# Mutating a minibinder against a bacterial DUF3846 domain-containing protein

Target sequence: MARLYEPSGRDSECTPHNGKKFTLAELQALVGGYIEMVRIPGDAGKRVFFVDEEGRLKKLPPNVRASHIAGQLLVGNAVLCSPKEVD

Starting binder: EIVLSKKRRYRIESKHLEVVIEGDRARFRAKSPKVLMILSEVMREVKRLEPDVEVSPKGNGFEVNGRDGARVRKEGDEIIIQLPNGPVIEL

Predicted complex (target, then binder):
């Protein structure tokens, strides 16, 4: 189940419009810009984050919870999902 | 289709990938999140094989700068990333 992590510390469930797979446009809308993928080390389920590729340039606020999960600094909204949940 | 030097092949249907080559720079734009994931893996391999090649996220994809590093060219239906002193990555 995909989750949206916000810099505020809020996390919420997010689902694709078709009920199965996120489109590129849907991920962009959740993130607020063009996206890049970030791997999560050691994750047996091979889940990934999608974040704003220009987050540092835009000076988006740090996302402490997502950063802890990913083992590196992430900023702005971060969408956690598996490869099977994207189109 | 993407073909890496002999044994490493990445499978991307061309309708989901846009490549623009301007001199020593090449932009790879994904038209789906799955293709973005594949491109991310390709670019990680490029950086592993040639750490001096400049690769940056751009527009749901990547830009590769081949100044003194990788050269990107089109040969027929294939996109070829030629690494300096290293293997060729074919897309």
């Amino acid at each position: 189940m995909a989750r949206l992590y916000e810099p505020s510390g809020r996390d919420s469930e997010c689902t694709p419009h078709n009920g199965k797979k996120f489109t590129l446009a849907e991920l962009q809308a959740l993130v607020g810009g063009y996206i890049e993928m970030v791997r999560i080390p050691g994750d047996a389920g091979k889940r990934v984050f999608f974040v704003d590729e220009e987050g540092r340039l835009k000076k988006l606020p740090p996302n402490v919870r997502a950063s802890h999960i990913a083992g590196q600094l992430l900023v702005g909204n971060a969408v956690l999902c598996s490869p099977k949940e994207v189109d | 289709e993407i073909v890496l030097s002999k044994k490493r092949r990445y499978r991307i249907e061309s309708k989901h990938l846009e490549v623009v080559i301007e001199g020593d720079r090449a932009r790879f734009r994904a038209k789906s999140p799955k293709v973005l994931m594949i491109l991310s893996e390709v670019m990680r391999e490029v950086k592993r094989l040639e750490p001096d090649v400049e690769v940056s996220p751009k527009g749901n994809g990547f830009e590769v700068n081949g100044r003194d590093g990788a050269r990107v060219r089109k040969e027929g239906d294939e996109i070829i990333i030629q690494l300096p002193n290293g293997p060729v990555i074919e897309l």

All structures and outcomes here were computed, so each verdict rests on a prediction and none on an assay.

Round 1. Threonine went in place of Leu36, in the binder's first helix, where leucine had packed against the target's Ile35 and Phe50. The mutation was expected to leave binding about as it was. Threonine kept the target's Ile35 and exchanged Phe50 for Glu36, suggesting that the Phe50 contact was dispensable. The starting design remained the parent sequence, which only a predicted improvement would replace.

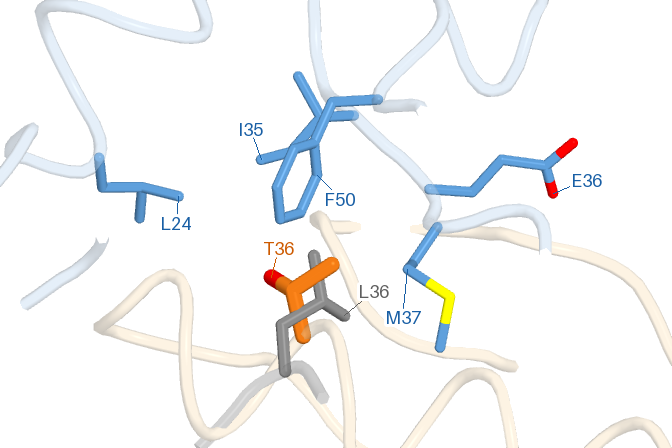
Threonine in place of Leu36 near the target's Ile35, Glu36 and Phe50, with the old side chain gray, the new one orange and target residues blue. Each close-up shows one of several predicted models, with close polar atoms joined by dashes; the discussion ignores those that don't recur across predictions.

Round 2. Aspartate went in place of both Met37 and Glu41 in that helix, and alanine in place of loop residue Asn60. The methionine had touched the target's Met37, Phe50 and Pro83; Glu41 had no steady partner. Asn60 had lain against the target's Leu24 and Tyr34 and hydrogen-bonded to Gln28, the Ile35 backbone and, through its own backbone, Glu53. The prediction was a large regression, with no reliable pose. Burying a charge or removing hydrogen bonds could each have been responsible.

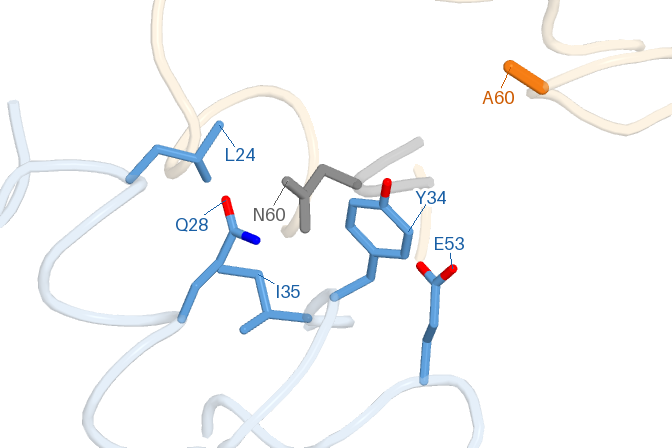
Alanine in place of Asn60, overlaid on the parent's pose, near the target's Gln28 and Ile35.

Round 3. Methionine went in place of loop residue Ser32, and serine in place of strand residue Gly61. Ser32 had grazed the target's Leu24 and Asp87, and Gly61 its Glu53. Relative to the parent sequence, this made a far poorer predicted binder, which could not be placed confidently. Such faint original contacts offered little explanation.

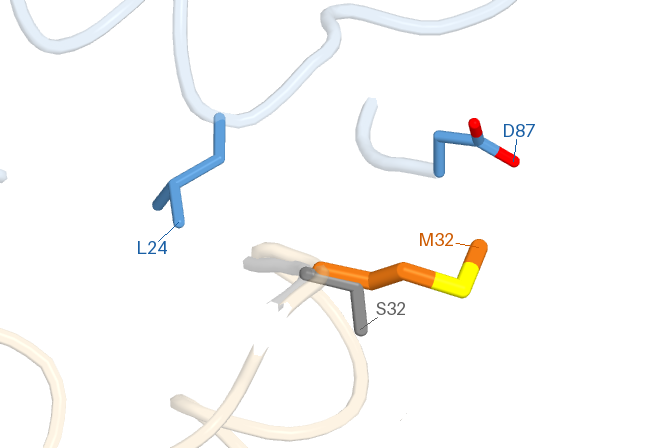
Methionine in place of Ser32, with the target's Leu24 and Asp87.

Round 4. Aspartate alone went in place of Ser32, at the fringe of the target's Leu24 and Asp87. It was expected to weaken binding. The contacts stayed marginal, but a carboxylate near the target's Asp87 may have been repelled.

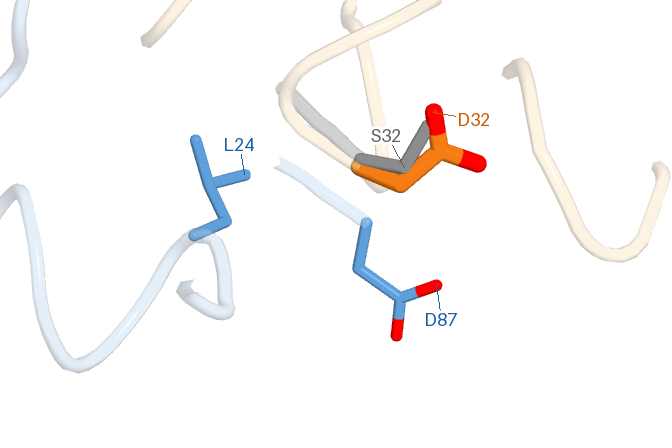
Aspartate in place of Ser32, with the target's Leu24 and Asp87.

Round 5. Isoleucine went in place of strand residue Ala30, glutamate in place of helical Lys34, and proline in place of loop residue Gly59. Ala30 had brushed the target's Leu24. Lys34 had sat near the target's like-charged Lys21 and shared a backbone hydrogen bond with Asp87, while Gly59's backbone had bonded to the target's Glu53. The model gave a steep regression and no dependable pose. Proline lacks an amide hydrogen and restricts the backbone, one possible cause among several.

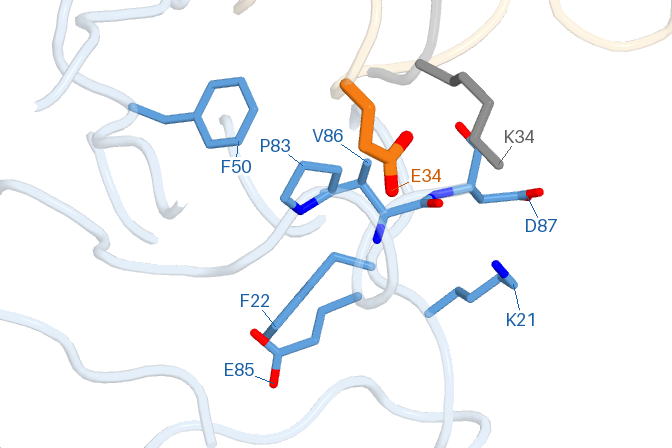
Glutamate in place of Lys34, overlaid on the parent's pose, near the target's Lys21 and Asp87.

Round 6. Tyrosine went in place of strand residue Pro57, which had rested on the target's Glu36. Histidine in place of Gly59 and isoleucine in place of Asn60 altered the loop bonded to the target's Gln28, Ile35 and Glu53. The result was a much poorer predicted binder, with an uncertain pose. Isoleucine's side chain cannot hydrogen-bond, though its share of the damage was not isolated.

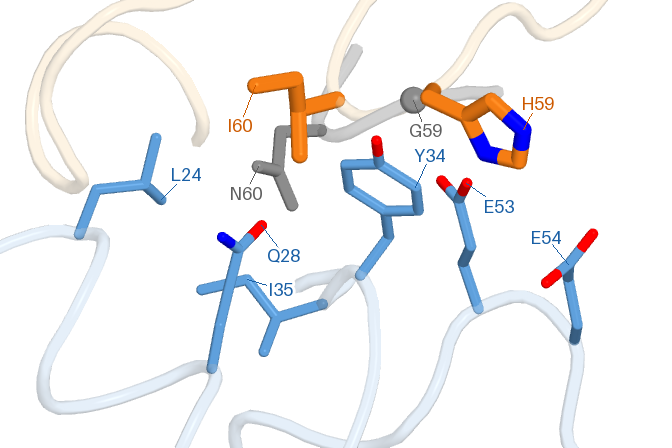
Isoleucine in place of Asn60 and histidine in place of Gly59, near the target's Gln28, Ile35 and Glu53.

Round 7. Proline went in place of Ser32, valine in place of Pro33, and arginine in place of Gly59. Ser32 had been peripheral and Gly59 bonded to the target's Glu53, while Pro33, early in the helix, had nestled among the target's Thr23, Leu24, Leu27 and Val86. These mutations were expected to weaken binding greatly, and no convincing pose emerged. Shifting the proline may have disturbed the start of the helix.

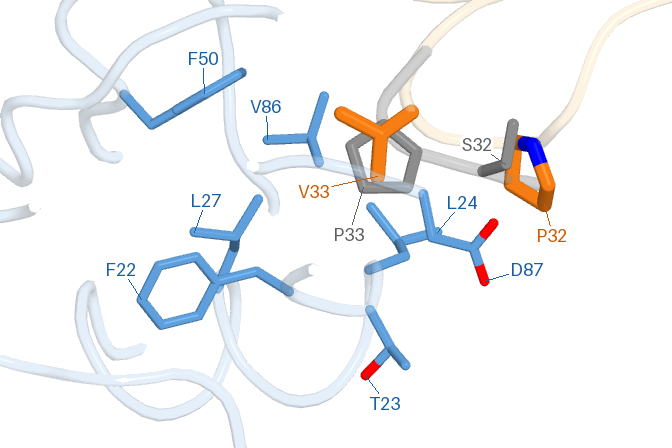
Valine in place of Pro33 and proline in place of Ser32, near the target's Thr23, Leu24, Leu27 and Val86.

Round 8. Valine went in place of Ser32, and tyrosine in place of strand residue Lys58; the old residues had only skimmed the target, at Leu24 and Asp87 and at Glu53 respectively. The pair was a predicted improvement and entered the parent sequence. Binder residues 32 to 34 now packed on the target's Asp87, and Pro57 moved from the target's Glu36 to Glu53, while Tyr58 stayed peripheral. Snugger packing around Asp87 plausibly helped, but neither mutation was tested alone.

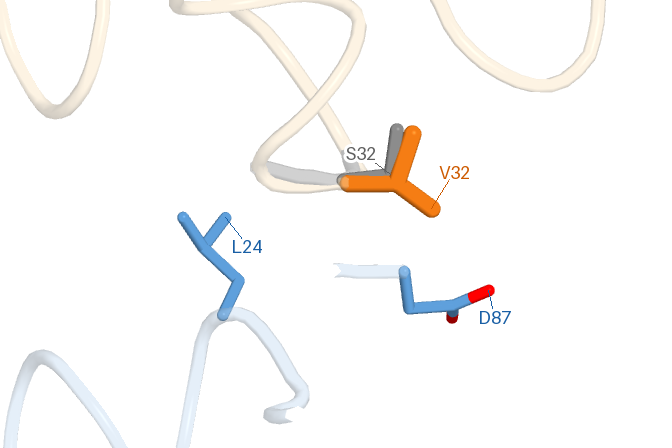
Valine in place of Ser32, with the target's Leu24 and Asp87.

Round 9. Glutamine went in place of Pro33, lysine in place of Leu36, and isoleucine in place of Pro57. These had contacted the target's patch around Leu27, its Ile35 and Phe50, and its Glu53, respectively. Against the parent sequence, this was a far weaker predicted binder, lacking a trustworthy pose. Long polar side chains probably suited the greasy surface badly.

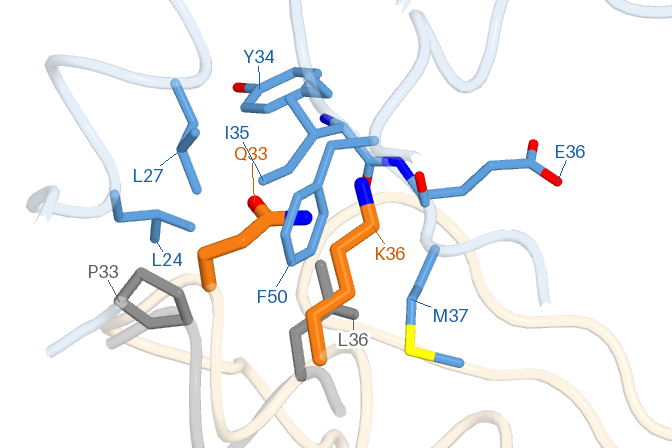
Glutamine in place of Pro33 and lysine in place of Leu36, overlaid on the parent's pose, near the target's Leu27, Ile35 and Phe50.

Round 10. Serine went in place of loop residue Lys31, valine in place of Pro33, and glutamate in place of helical Arg44. Lys31 had grazed the target's Leu24, Pro33 had occupied the Leu27 patch, and Arg44 had leaned on the target's like-charged Arg39. Binding was expected to fall sharply, and the pose was unresolved. Any relief of repulsion was insufficient, and suspicion again fell on losing Pro33.

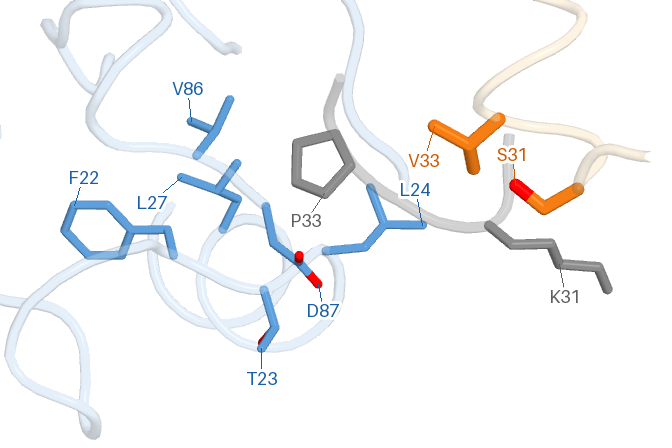
Valine in place of Pro33 and serine in place of Lys31, overlaid on the parent's pose, near the target's Leu24, Leu27 and Val86.

Round 11. Tyrosine alone went in place of Asn60, which had hydrogen-bonded to the target's Gln28, Ile35 and Glu53. This was a large predicted regression. The ring packed on the target's Leu24, Gln28 and Tyr34, but all those bonds vanished, suggesting that bulk could not substitute for a compact polar group.

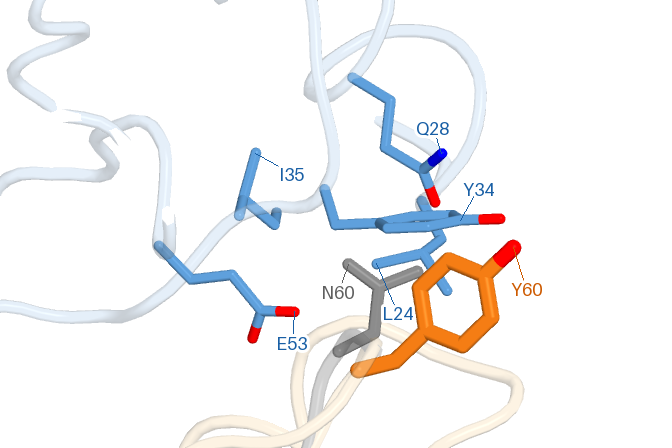
Tyrosine in place of Asn60, near the target's Leu24, Gln28 and Tyr34.

Round 12. Phenylalanine went in place of Leu36, the neighbor of the target's Ile35 and Phe50. It made a poorer predicted binder than the parent sequence. Like the tolerated threonine, it exchanged the target's Phe50 for Glu36, but here the binder's Asn60 also lost its backbone bond to the target's Glu53. The larger ring may have nudged the loop away.

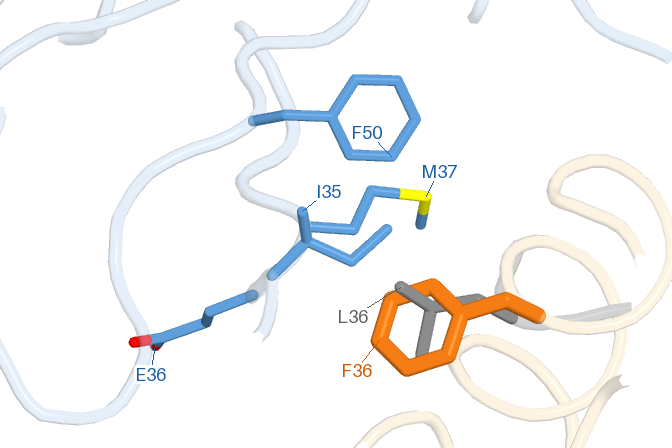
Phenylalanine in place of Leu36, near the target's Ile35, Glu36 and Phe50.

Round 13. Arginine alone went in place of Gly59, whose backbone had bonded to the target's Glu53. It was expected to improve binding and was carried forward. Arginine kept that bond and lay against the target's Tyr34, while the binder's helix gained contacts with the target's Glu36 and Met37. A long side chain covering an aromatic ring probably helped, which pointed to the other two mutations for round 7's loss.

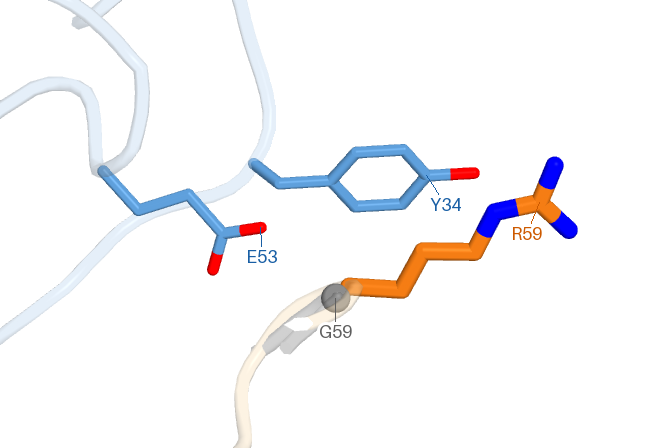
Arginine in place of Gly59, with the target's Tyr34 and Glu53.

Round 14. Asparagine went in place of Ile2, serine in place of Asn60, and lysine in place of the binder's Pro87. Only Asn60 had steadily touched the target, through its hydrogen bonds and packing on Leu24 and Tyr34. The set was a predicted improvement and became the parent sequence. Serine preserved the bonds but lost the target's Tyr34, and the other two positions still made no steady contact. The contacts did not explain the gain.

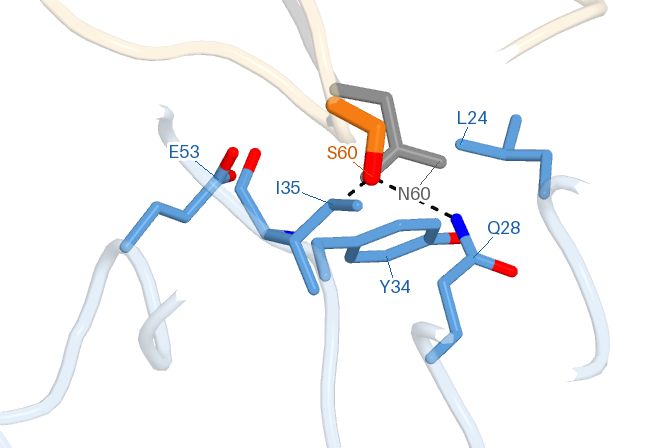
Serine in place of Asn60, near the target's Gln28, Ile35 and Glu53.

Round 15. Asparagine went back in place of Ser60, which had bonded to the target's Gln28, Ile35 and Glu53. This made a roughly equivalent predicted binder, so serine stayed. Asparagine held the same bonds and regained the target's Tyr34. Either small polar residue apparently served, so serine alone was unlikely to account for the previous gain.

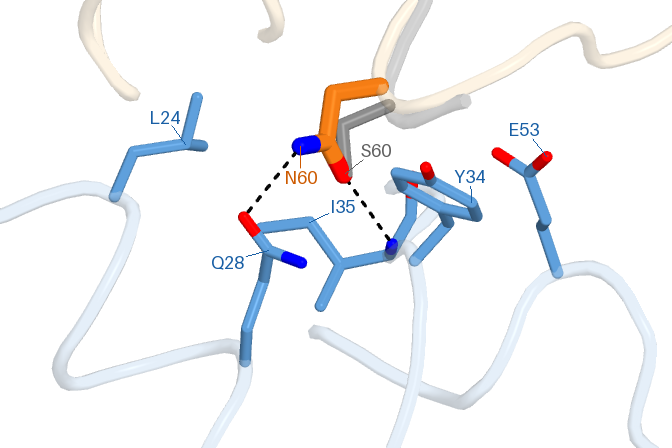
Asparagine in place of Ser60, near the target's Gln28, Tyr34 and Ile35.

Round 16. Tryptophan went in place of Leu36, isoleucine in place of Glu41, and phenylalanine in place of Tyr58. Leu36 had packed on the target's Ile35 and Phe50, Glu41 had by now formed a salt bridge with its Arg39, and Tyr58 had skimmed its Glu53. Binding was expected to weaken severely, with no credible pose. Crowding at position 36 and the missing salt bridge were both plausible causes.

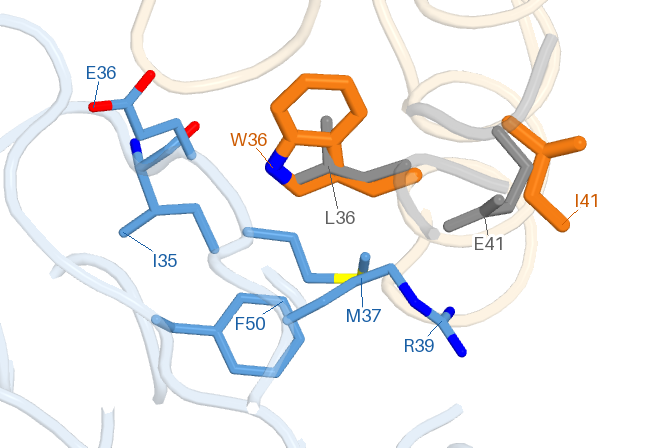
Tryptophan in place of Leu36 and isoleucine in place of Glu41, overlaid on the parent's pose, near the target's Ile35, Arg39 and Phe50.

Round 17. Aspartate went in place of Ala30, which had brushed the target's Leu24, and alanine in place of the binder's Met37, which had filled a site formed by the target's Met37, Val48, Phe50 and Pro83. The prediction was a major regression without a settled pose. Emptying that hydrophobic site was a likely cause, although the new charge may have contributed.

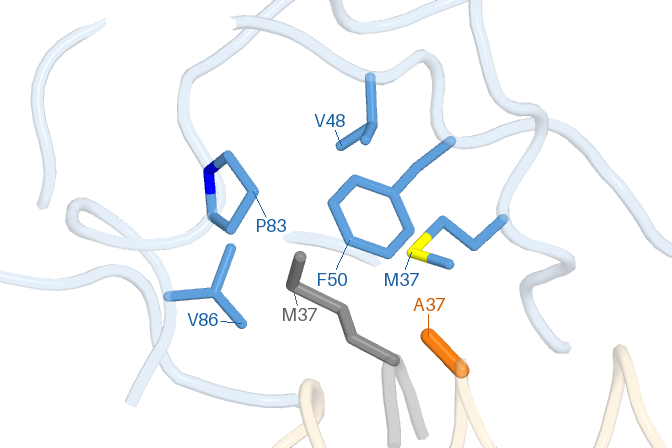
Alanine in place of Met37, near the target's Met37, Val48, Phe50 and Pro83.

Round 18. Tryptophan went in place of both the binder's Met37, seated in that site, and helical Ser40, which had touched the target's Met37. This made a poorer predicted binder than the parent sequence. Trp37 additionally reached the target's Ser82 and Val86, and Trp40 its Arg39, while the binder's Lys34 lost the target's Val86. The extra contacts may have come at the price of crowding.

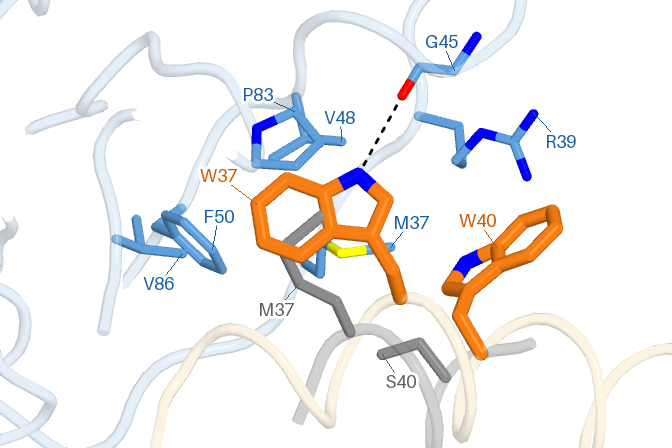
Tryptophans in place of Met37 and Ser40, near the target's Met37, Arg39, Phe50 and Val86.

The best design came from round 14 and carried Asn2, Val32, Tyr58, Arg59, Ser60 and Lys87. It was predicted to bind far better than the start, with a confidently modelled interface.

Final binder: ENVLSKKRRYRIESKHLEVVIEGDRARFRAKVPKVLMILSEVMREVKRLEPDVEVSPYRSGFEVNGRDGARVRKEGDEIIIQLPNGKVIEL

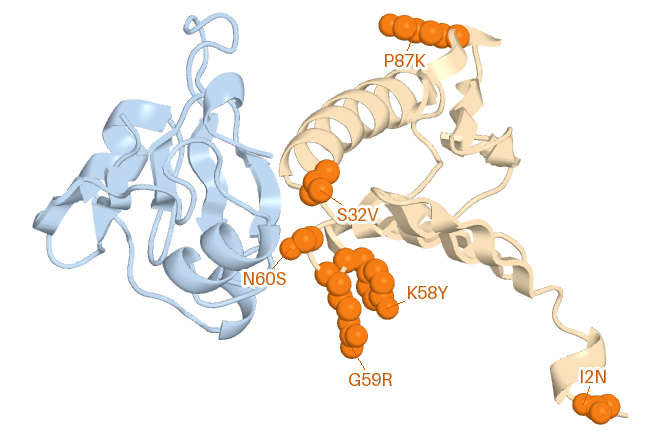
The final complex, with the target pale blue, the binder pale orange and side chains that differ from the start as orange spheres.

Against this target, the predictions favored a helix with closely fitted nonpolar side chains. Binder Pro33 sat against the target's Leu24, Leu27 and Val86, and binder Met37 against its Val48, Phe50 and Pro83. Every variant replacing either fared worse, though always alongside other mutations. Position 36 accepted leucine or threonine, Val32 and Lys34 met the target's Asp87, and Glu41 paired with its Arg39.

In the binder's loop, the predictions favored arginine at 59, against the target's Tyr34, and serine or asparagine at 60, keeping the hydrogen bonds to the target's Gln28, Ile35 and Glu53. They disfavored aspartate at 32, aromatic bulk at 36 or 60, and paired tryptophans at 37 and 40.